Binder substitutions against a Planctomycetaceae nucleotidyltransferase family protein

The surface covered by the binder is a patchwork of loops, strands and helical turns on the target, a nucleotidyltransferase family protein from Planctomycetaceae. A 79-residue minibinder lays two helices across it.

Target sequence: MSPADLTPFQLLQKTANCFERLGVPYRVVGSMASMAYSEARFTNDIDFLVDLQESHIAELDQEFPSPDFYLSTTAVAEAIRTRHQFNIIHVPSGLKLDIIQRKETPFSQLDISLGQRLSNPGFYDAWFGSPENIILMKLRYYQEGGSEKHLRDIASILLIQKDAIDRDYLTQWAETLGVTTEWKLVLQRIHEAAP

Starting binder sequence: MPLTPEERDGKKLVEVVKELIELIAKVYAKNKDPESFKIQYYFLEELSEKFVEAHRRGDITEEEYQEVERKIEELKKFM

Backbone model:
């Protein structure tokens, strides 16, 4: 029973609560995570990195029932098998959850293990991807698609988090993931913008 | 004979598209805002692509497909 004015934070929290009840490892990632680690723009994009199993599909289906939500159980099953993603749509609001099945790579294992619990009363209380891994994923998205919003999000995280960011970790993993050029570009832009 | 998972997804999609059509019409009747209507109609078009594909696969019946198409045509009169 979702109201017609369900907010992105309410949908995020409903989804996080569901995963925690099911014992599904998850992290909030993407634009919501970059917002949480910075004073950057609000977003309606809700992205979850998850480690779902087929045994979870029935309960997930019950949590997001039609017609208030659209959730294709065949899409969930396919996303689990192929390690891709599926969506859940909250129909009255048009809000979309992007649920990303974890890859089997060493980096994806770190995504789950390095997360942080963030609590902002009235907004969220959930597990988020580490700020370093959020930065690394945005560097890869920038490399793939060239969207400047990813670089601005990274810059905002770096400016707000400052010394809390493990830059040696970022440098090492940027090299391993093949995004060193993009990482250096962000650092150069921050340097040029400094008074 | 119970529905396959694909047929169950089709039934869900029929329910969702019908509900969204009614919501769009009700909101427009109340606020008469053509820009809001266009935004919501474009969202409906996104779901309609899934609906058409489900029909092509045979996951929804011809009767269900025609019913939804009629409702979309009625909604288009507000454009």
């Amino acid at each position: 029973m979702s109201p017609a004015d369900l907010t992105p934070f309410q949908l995020l929290q409903k989804t996080a609560n569901c995963f925690e009840r099911l014992g599904v490892p998850y992290r909030v990632v993407g634009s919501m995570a970059s917002m949480a680690y910075s004073e950057a723009r609000f977003t309606n994009d809700i992205d979850f990195l998850v480690d779902l199993q087929e045994s979870h599909i029935a309960e997930l289906d019950q949590e997001f029932p039609s017609p208030d939500f659209y959730l294709s159980t065949t899409a969930v099953a396919e996303a689990i098998r192929t390690r891709h993603q599926f969506n859940i749509i909250h129909v009255p609001s048009g809000l979309k959850l992007d649920i990303i099945q974890r890859k089997e790579t060493p980096f994806s294992q770190l995504d789950i293990s390095l997360g942080q619990r963030l609590s902002n009363p009235g907004f969220y209380d959930a597990w988020f991807g580490s700020p370093e891994n959020i930065i690394l994923m945005k560097l890869r998205y920038y490399q793939e698609g060239g969207s400047e919003k990813h670089l601005r999000d990274i810059a905002s995280i770096l400016l707000i988090q400052k010394d809390a960011i493990d830059r040696d970790y970022l440098t090492q993993w940027a090299e391993t993931l093949g995004v060193t050029t993009e990482w250096k570009l962000v650092l150069q832009r921050i340097h040029e913008a400094a008074p | 004979m119970p529905l396959t998972p694909e047929e169950r997804d089709g039934k869900k999609l029929v329910e969702v598209v019908k509900e969204l059509i009614e919501l769009i019409a009700k909101v427009y009747a109340k606020n008469k805002d053509p820009e809001s209507f266009k935004i919501q109609y474009y969202f409906l078009e996104e779901l309609s692509e899934k609906f058409v594909e489900a029909h092509r696969r045979g996951d929804i019946t011809e009767e269900e497909y025609q019913e939804v198409e009629r409702k979309i045509e009625e909604l288009k009169k507000f454009m």

Every structure here is predicted, and every verdict on binding is computed from the modelled interface rather than measured. Each mutant makes one substitution in the running best, initially the starting binder, and is compared with it.

Binder K12, on the first helix, forms a salt bridge with target D61, hydrogen-bonds to the backbone of L71 and rests against S66 and Y70. Does K12Y leave the binder's affinity intact? No, predicted affinity drops sharply. The mutant cannot be placed reliably on the target, probably because tyrosine has neither the charge to pair with D61 nor lysine's slim, flexible shape.

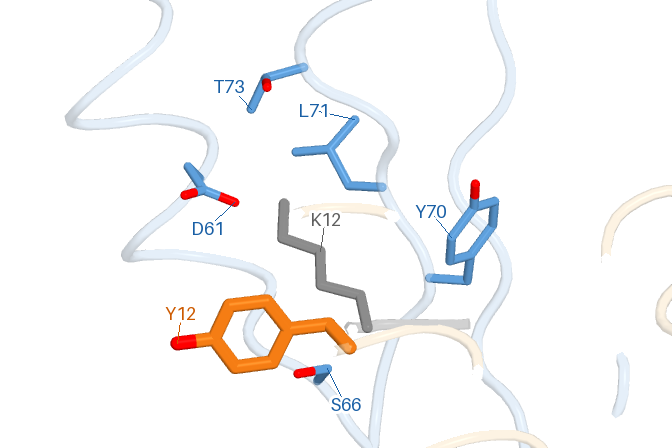
K12Y overlaid on the earlier pose, with the old side chain gray, the new one orange and target residues, including D61, Y70 and L71, blue. Only one of the repeated predictions is pictured each time, with dashes for its possible hydrogen bonds; the text goes by what most predictions agree on, which may be fewer bonds.

Binder L13 lies against the ring of target Y70. Is the interaction likely to be reinforced by L13V? No, it is predicted to stay much as it is. Valine only grazes Y70, while binder K50 now meets that ring and binder F43 reaches target V91. These contacts may offset the shorter side chain. Leucine is kept.

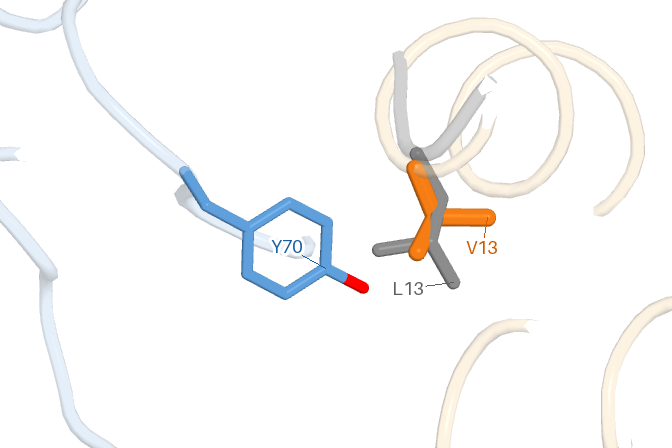
L13V beside target Y70.

Does K12I, replacing the binder lysine that engages target D61, S66, Y70 and L71, favour binding or disfavour it? It strongly disfavours predicted binding, and no dependable bound arrangement emerges. Isoleucine offers hydrocarbon surface but no charged tip, which suggests that lysine's polar contacts matter here.

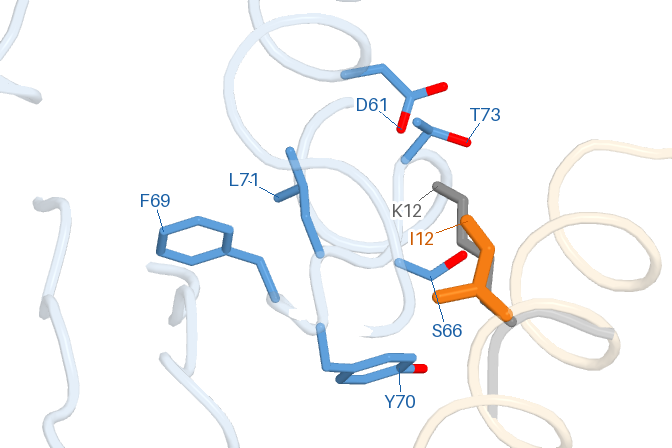
K12I overlaid on the earlier pose, near target D61, S66, Y70 and L71.

Binder D9 nestles against target S72 and hydrogen-bonds to S72, T74 and the backbone of T73 and T74. Is the binder worse after D9K than the running best is? Yes, it is predicted to bind far worse, and its position on the target becomes uncertain. Aspartate's compact carboxylate accepts hydrogen bonds, a role that a long, positive donor presumably cannot fill.

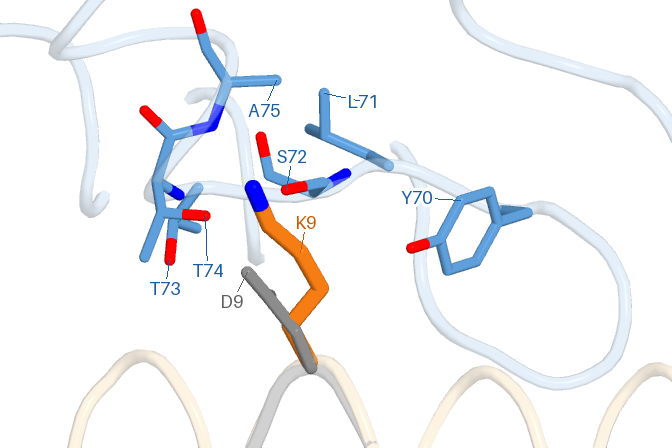
D9K overlaid on the earlier pose, near target S72, T73 and T74.

Binder E6 leans on target T74. What does E6K do to recognition of the target? Predicted recognition looks essentially the same. Lysine makes only glancing contact with T74, so neither this contact nor the sign of the charge seems to matter much. Glutamate stays.

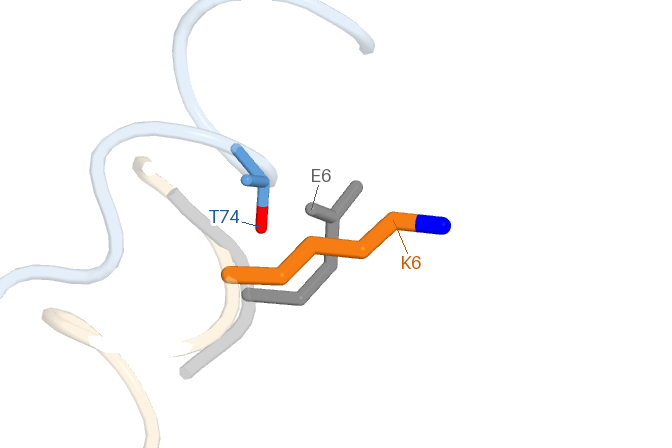
E6K beside target T74.

If you tried D9E, lengthening the binder side chain that hydrogen-bonds along target S72 to T74, what outcome would you anticipate? The prediction is a decline in binding, with no trustworthy placement of the mutant. The charge is unchanged, so the extra methylene probably moves the carboxylate out of register with its partners.

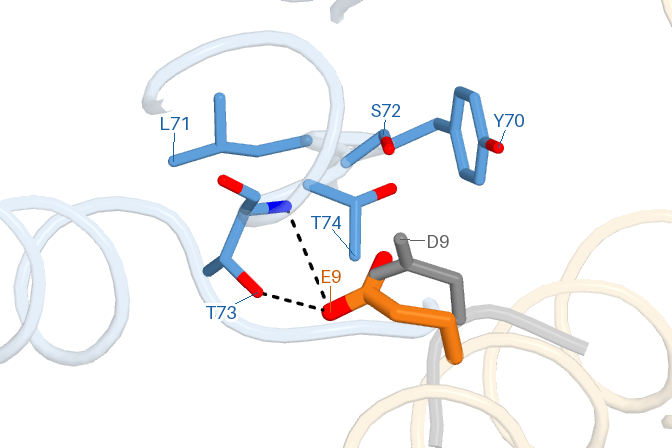
D9E with target S72, T73 and T74.

Binder S36, on the second helix, has no consistent contact with the target. Does S36K leave affinity as it is? No, predicted affinity increases greatly, and this mutant becomes the running best. K36 has no consistent partner in this model either, so direct contacts do not explain the gain. Elsewhere, binder I39 meets target G94 and binder Q40 hydrogen-bonds to the backbone of target P92, perhaps because the helix settles differently. Binder E46 loses its salt bridge to target K96, and binder E19 comes close to the similarly charged target D68.

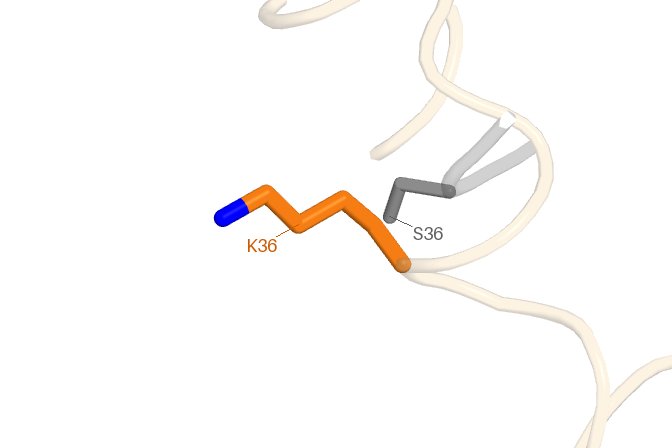
S36K, with no target residue near enough to be drawn.

Binder I39 now sits against target G94. Does I39L favour binding or disfavour it? Neither, it seems from the prediction. Leucine covers the same glycine, and binder D9 adds a hydrogen bond to target T73. The two similarly sized hydrophobic side chains appear interchangeable, and the substitution is not carried forward.

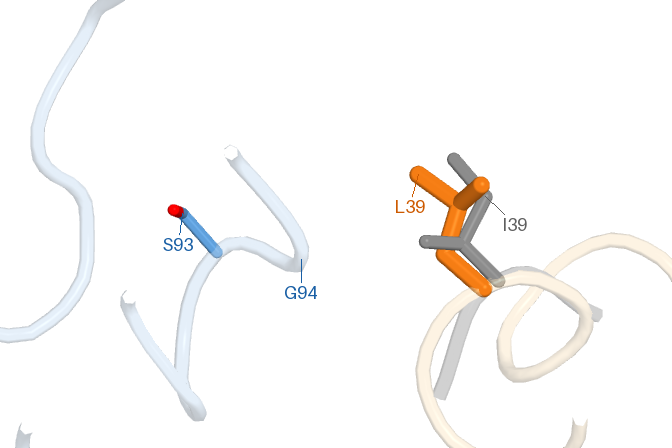
I39L with target S93 and G94.

Does I39R, which replaces that same isoleucine against target G94, make a worse binder than the running best? No, it is predicted to bind better, and it joins S36K in the running best. Arginine keeps the G94 contact, extends to target L95 and hydrogen-bonds to the backbone of target S93. Binder F43 also reaches L95, and binder D9 closes against target T74. The likely advantage is a long stem that lies along the surface and ends in a donor for a backbone carbonyl.

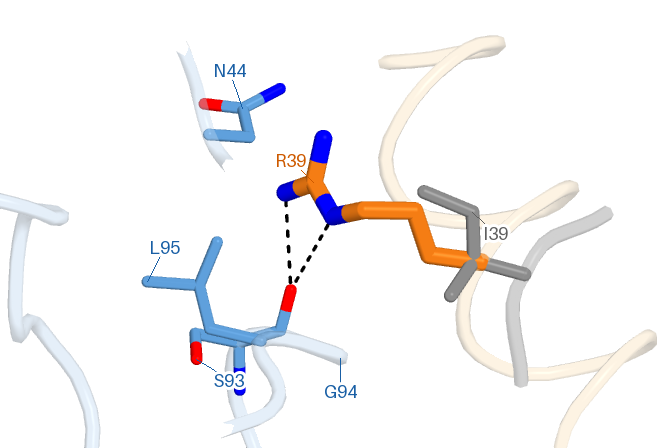
I39R with target N44, S93, G94 and L95.

In the running best, binder K36 rests on target S93. How does K36L affect recognition of the target? Predicted recognition suffers badly. Leucine finds no lasting contact, and the interface shifts: binder V16 and F43 gain contact with target V91 as binder L23 loses it, binder E46 pairs with target K96, and binder D9 sits less snugly at target T74. Lysine's reach or charge may help seat the second helix.

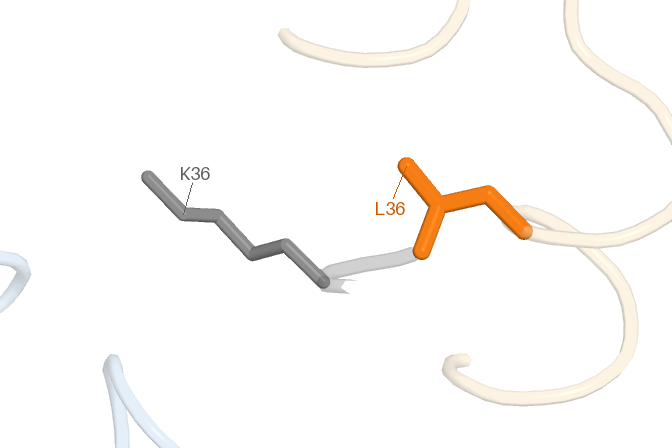
K36L, with the old binder overlaid on the new pose and no target residue near enough to be drawn.

What would you anticipate from K12G, which removes the binder side chain that bridges to target D61 and meets S66, Y70 and L71? A steep decline in predicted binding. The model settles on no reliable complex. Glycine cannot supply lysine's contacts and may also loosen the helix, but the missing charged tip is the likely cause shared with tyrosine and isoleucine.

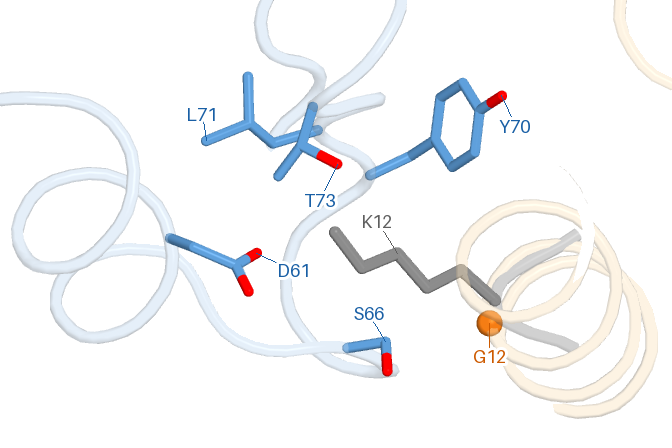
K12G overlaid on the earlier pose, near target D61, S66, Y70 and L71.

Binder D9 still hydrogen-bonds along target S72 to T74. Does D9A leave affinity intact? No, computed affinity falls a long way, and the bound arrangement is uncertain. Alanine suits a helix well, so the loss probably reflects the missing hydrogen bonds.

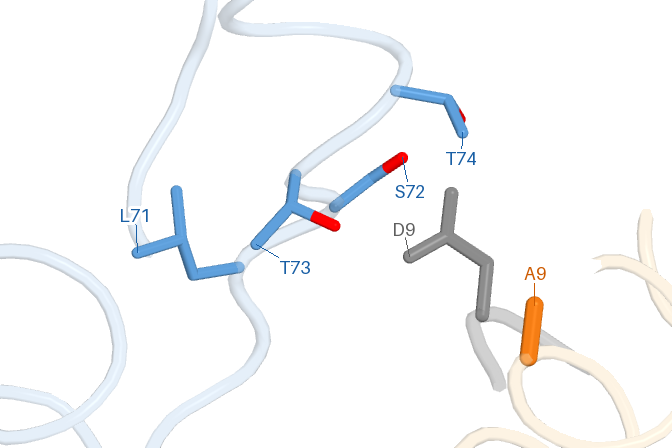
D9A with target L71, S72, T73 and T74.

Binder P5, at the start of the first helix, just brushes target T74. Is the interaction likely to be reinforced by P5H? No, it is predicted to be severely undermined. Histidine makes a hydrogen bond to target T73, but binder E6 and D9 lose their close fit against T74. The larger ring, or the loss of proline's rigidity, may disturb this end of the helix by more than the new bond repays.

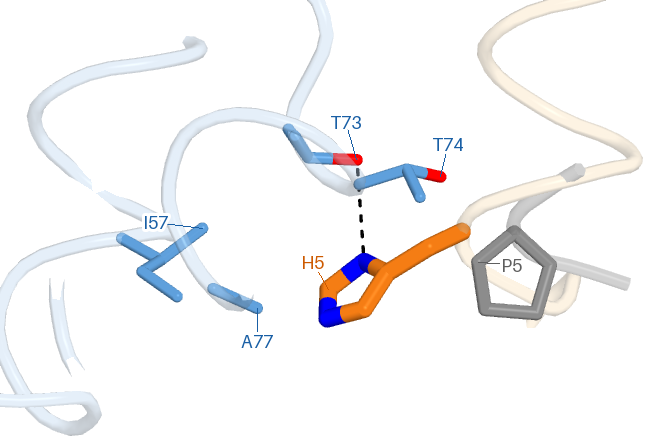
P5H with target I57, T73, T74 and A77.

Binder R39 hydrogen-bonds to the backbone of target S93 and lies along G94 and L95. Does R39V favour binding or disfavour it? It disfavours binding in the model. Valine retains only the G94 contact, and binder D9, F43 and L47 lose packing against target T74, L95 and I89, respectively. Like isoleucine and leucine, it lacks the reach and polar end that seem to give arginine its edge.

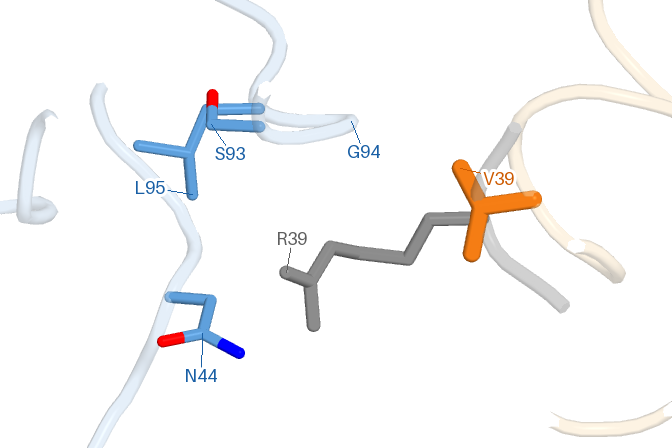
R39V with target N44, S93, G94 and L95.

Is the binder worse than the running best after L13E, which replaces its leucine against target Y70? Yes, it is expected to bind much worse, and it cannot be positioned with any certainty. Since valine is tolerated, the likely trouble is the cost of burying a charge against the aromatic ring.

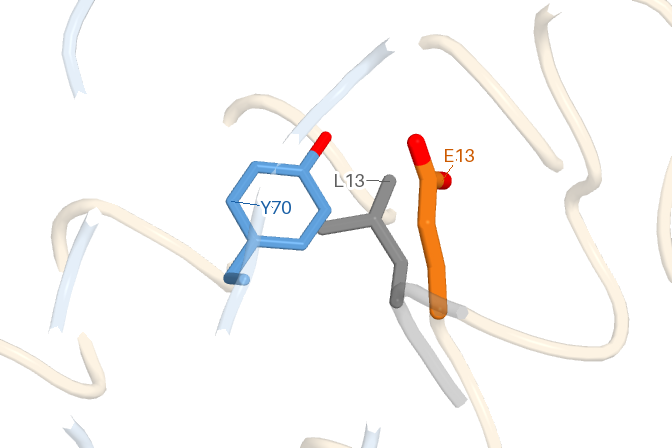
L13E overlaid on the earlier pose, beside target Y70.

What is the effect on recognition of K36V, which exchanges the binder lysine lying on target S93 for a short, branched residue? Modelled recognition suffers greatly, and no convincing complex forms. Valine's poor fit to helices may contribute, but serine and leucine also trail lysine by far, which points to length or positive charge.

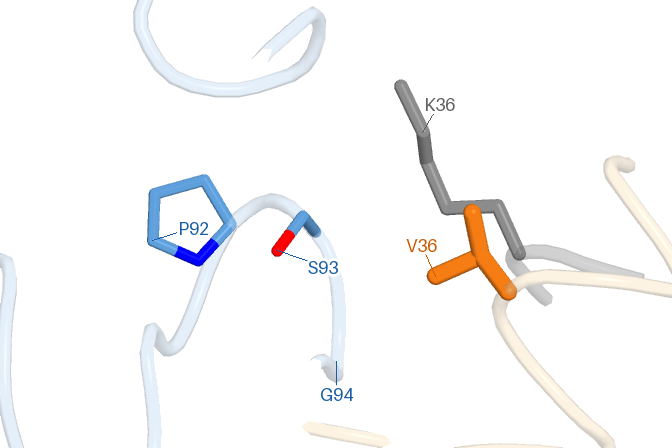
K36V with target P92, S93 and G94.

Binder Q40 hydrogen-bonds to the backbone of target V91 and P92. If you tried Q40L, what would you anticipate? Essentially no change in predicted binding. Leucine merely skims target V91 and G94, and binder R39 no longer rests on G94. However, binder K36 gains a hydrogen bond to the P92 backbone and binder E46 pairs with target K96, which may compensate. Glutamine is retained.

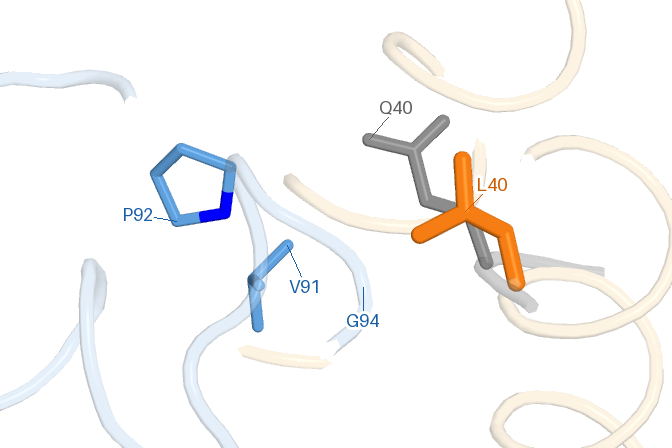
Q40L with target V91, P92 and G94.

Binder E19 touches target P67 and V91 and lies near the negative charge of target D68. Does E19R leave affinity unchanged? No, predicted affinity increases, and the substitution is kept. Arginine maintains the P67 contact and forms a salt bridge with D68, although binder D9 loses some packing against target T74. Turning repulsion into attraction is the likely reason for the gain.

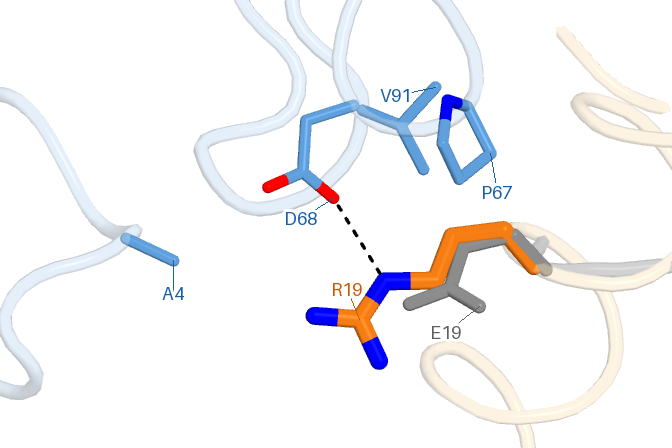
E19R with target A4, P67, D68 and V91.

The best design overall combines E19R, S36K and I39R, and is predicted to bind far better than the starting binder.

Final binder sequence: MPLTPEERDGKKLVEVVKRLIELIAKVYAKNKDPEKFKRQYYFLEELSEKFVEAHRRGDITEEEYQEVERKIEELKKFM

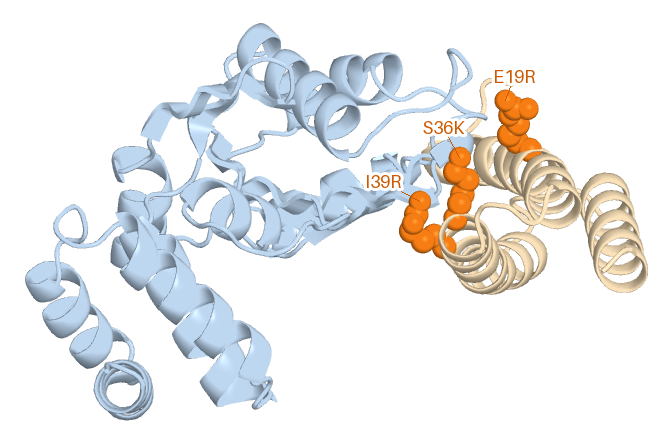
The whole final complex, with the target pale blue, the binder pale orange and the side chains from E19R, S36K and I39R as orange spheres.

On the binder's first helix, the predictions favour two polar anchors: aspartate at 9 for the hydrogen bonds along target S72 to T74, and lysine at 12 for target D61 and the L71 backbone. They also favour proline over histidine at 5, leucine or valine at 13 against target Y70, and arginine at 19 opposite target D68. On the second helix they favour long, positive side chains: lysine at 36, which in the final model touches target S93 and forms a salt bridge with target D5, and arginine at 39 for the backbone of target S93 and G94. Binder V16, L20, L23, F43 and L47 cover a largely nonpolar patch that includes target P67, Y70, I89, V91 and P92, though no mutant tests them.

Binder positions 6 and 40 tolerate the substitutions tried. The predictions argue against lengthening, trimming or reversing the charge of binder D9, replacing binder K12, K36 or R39 with uncharged residues, and placing an acidic side chain against target Y70 or beside target D68.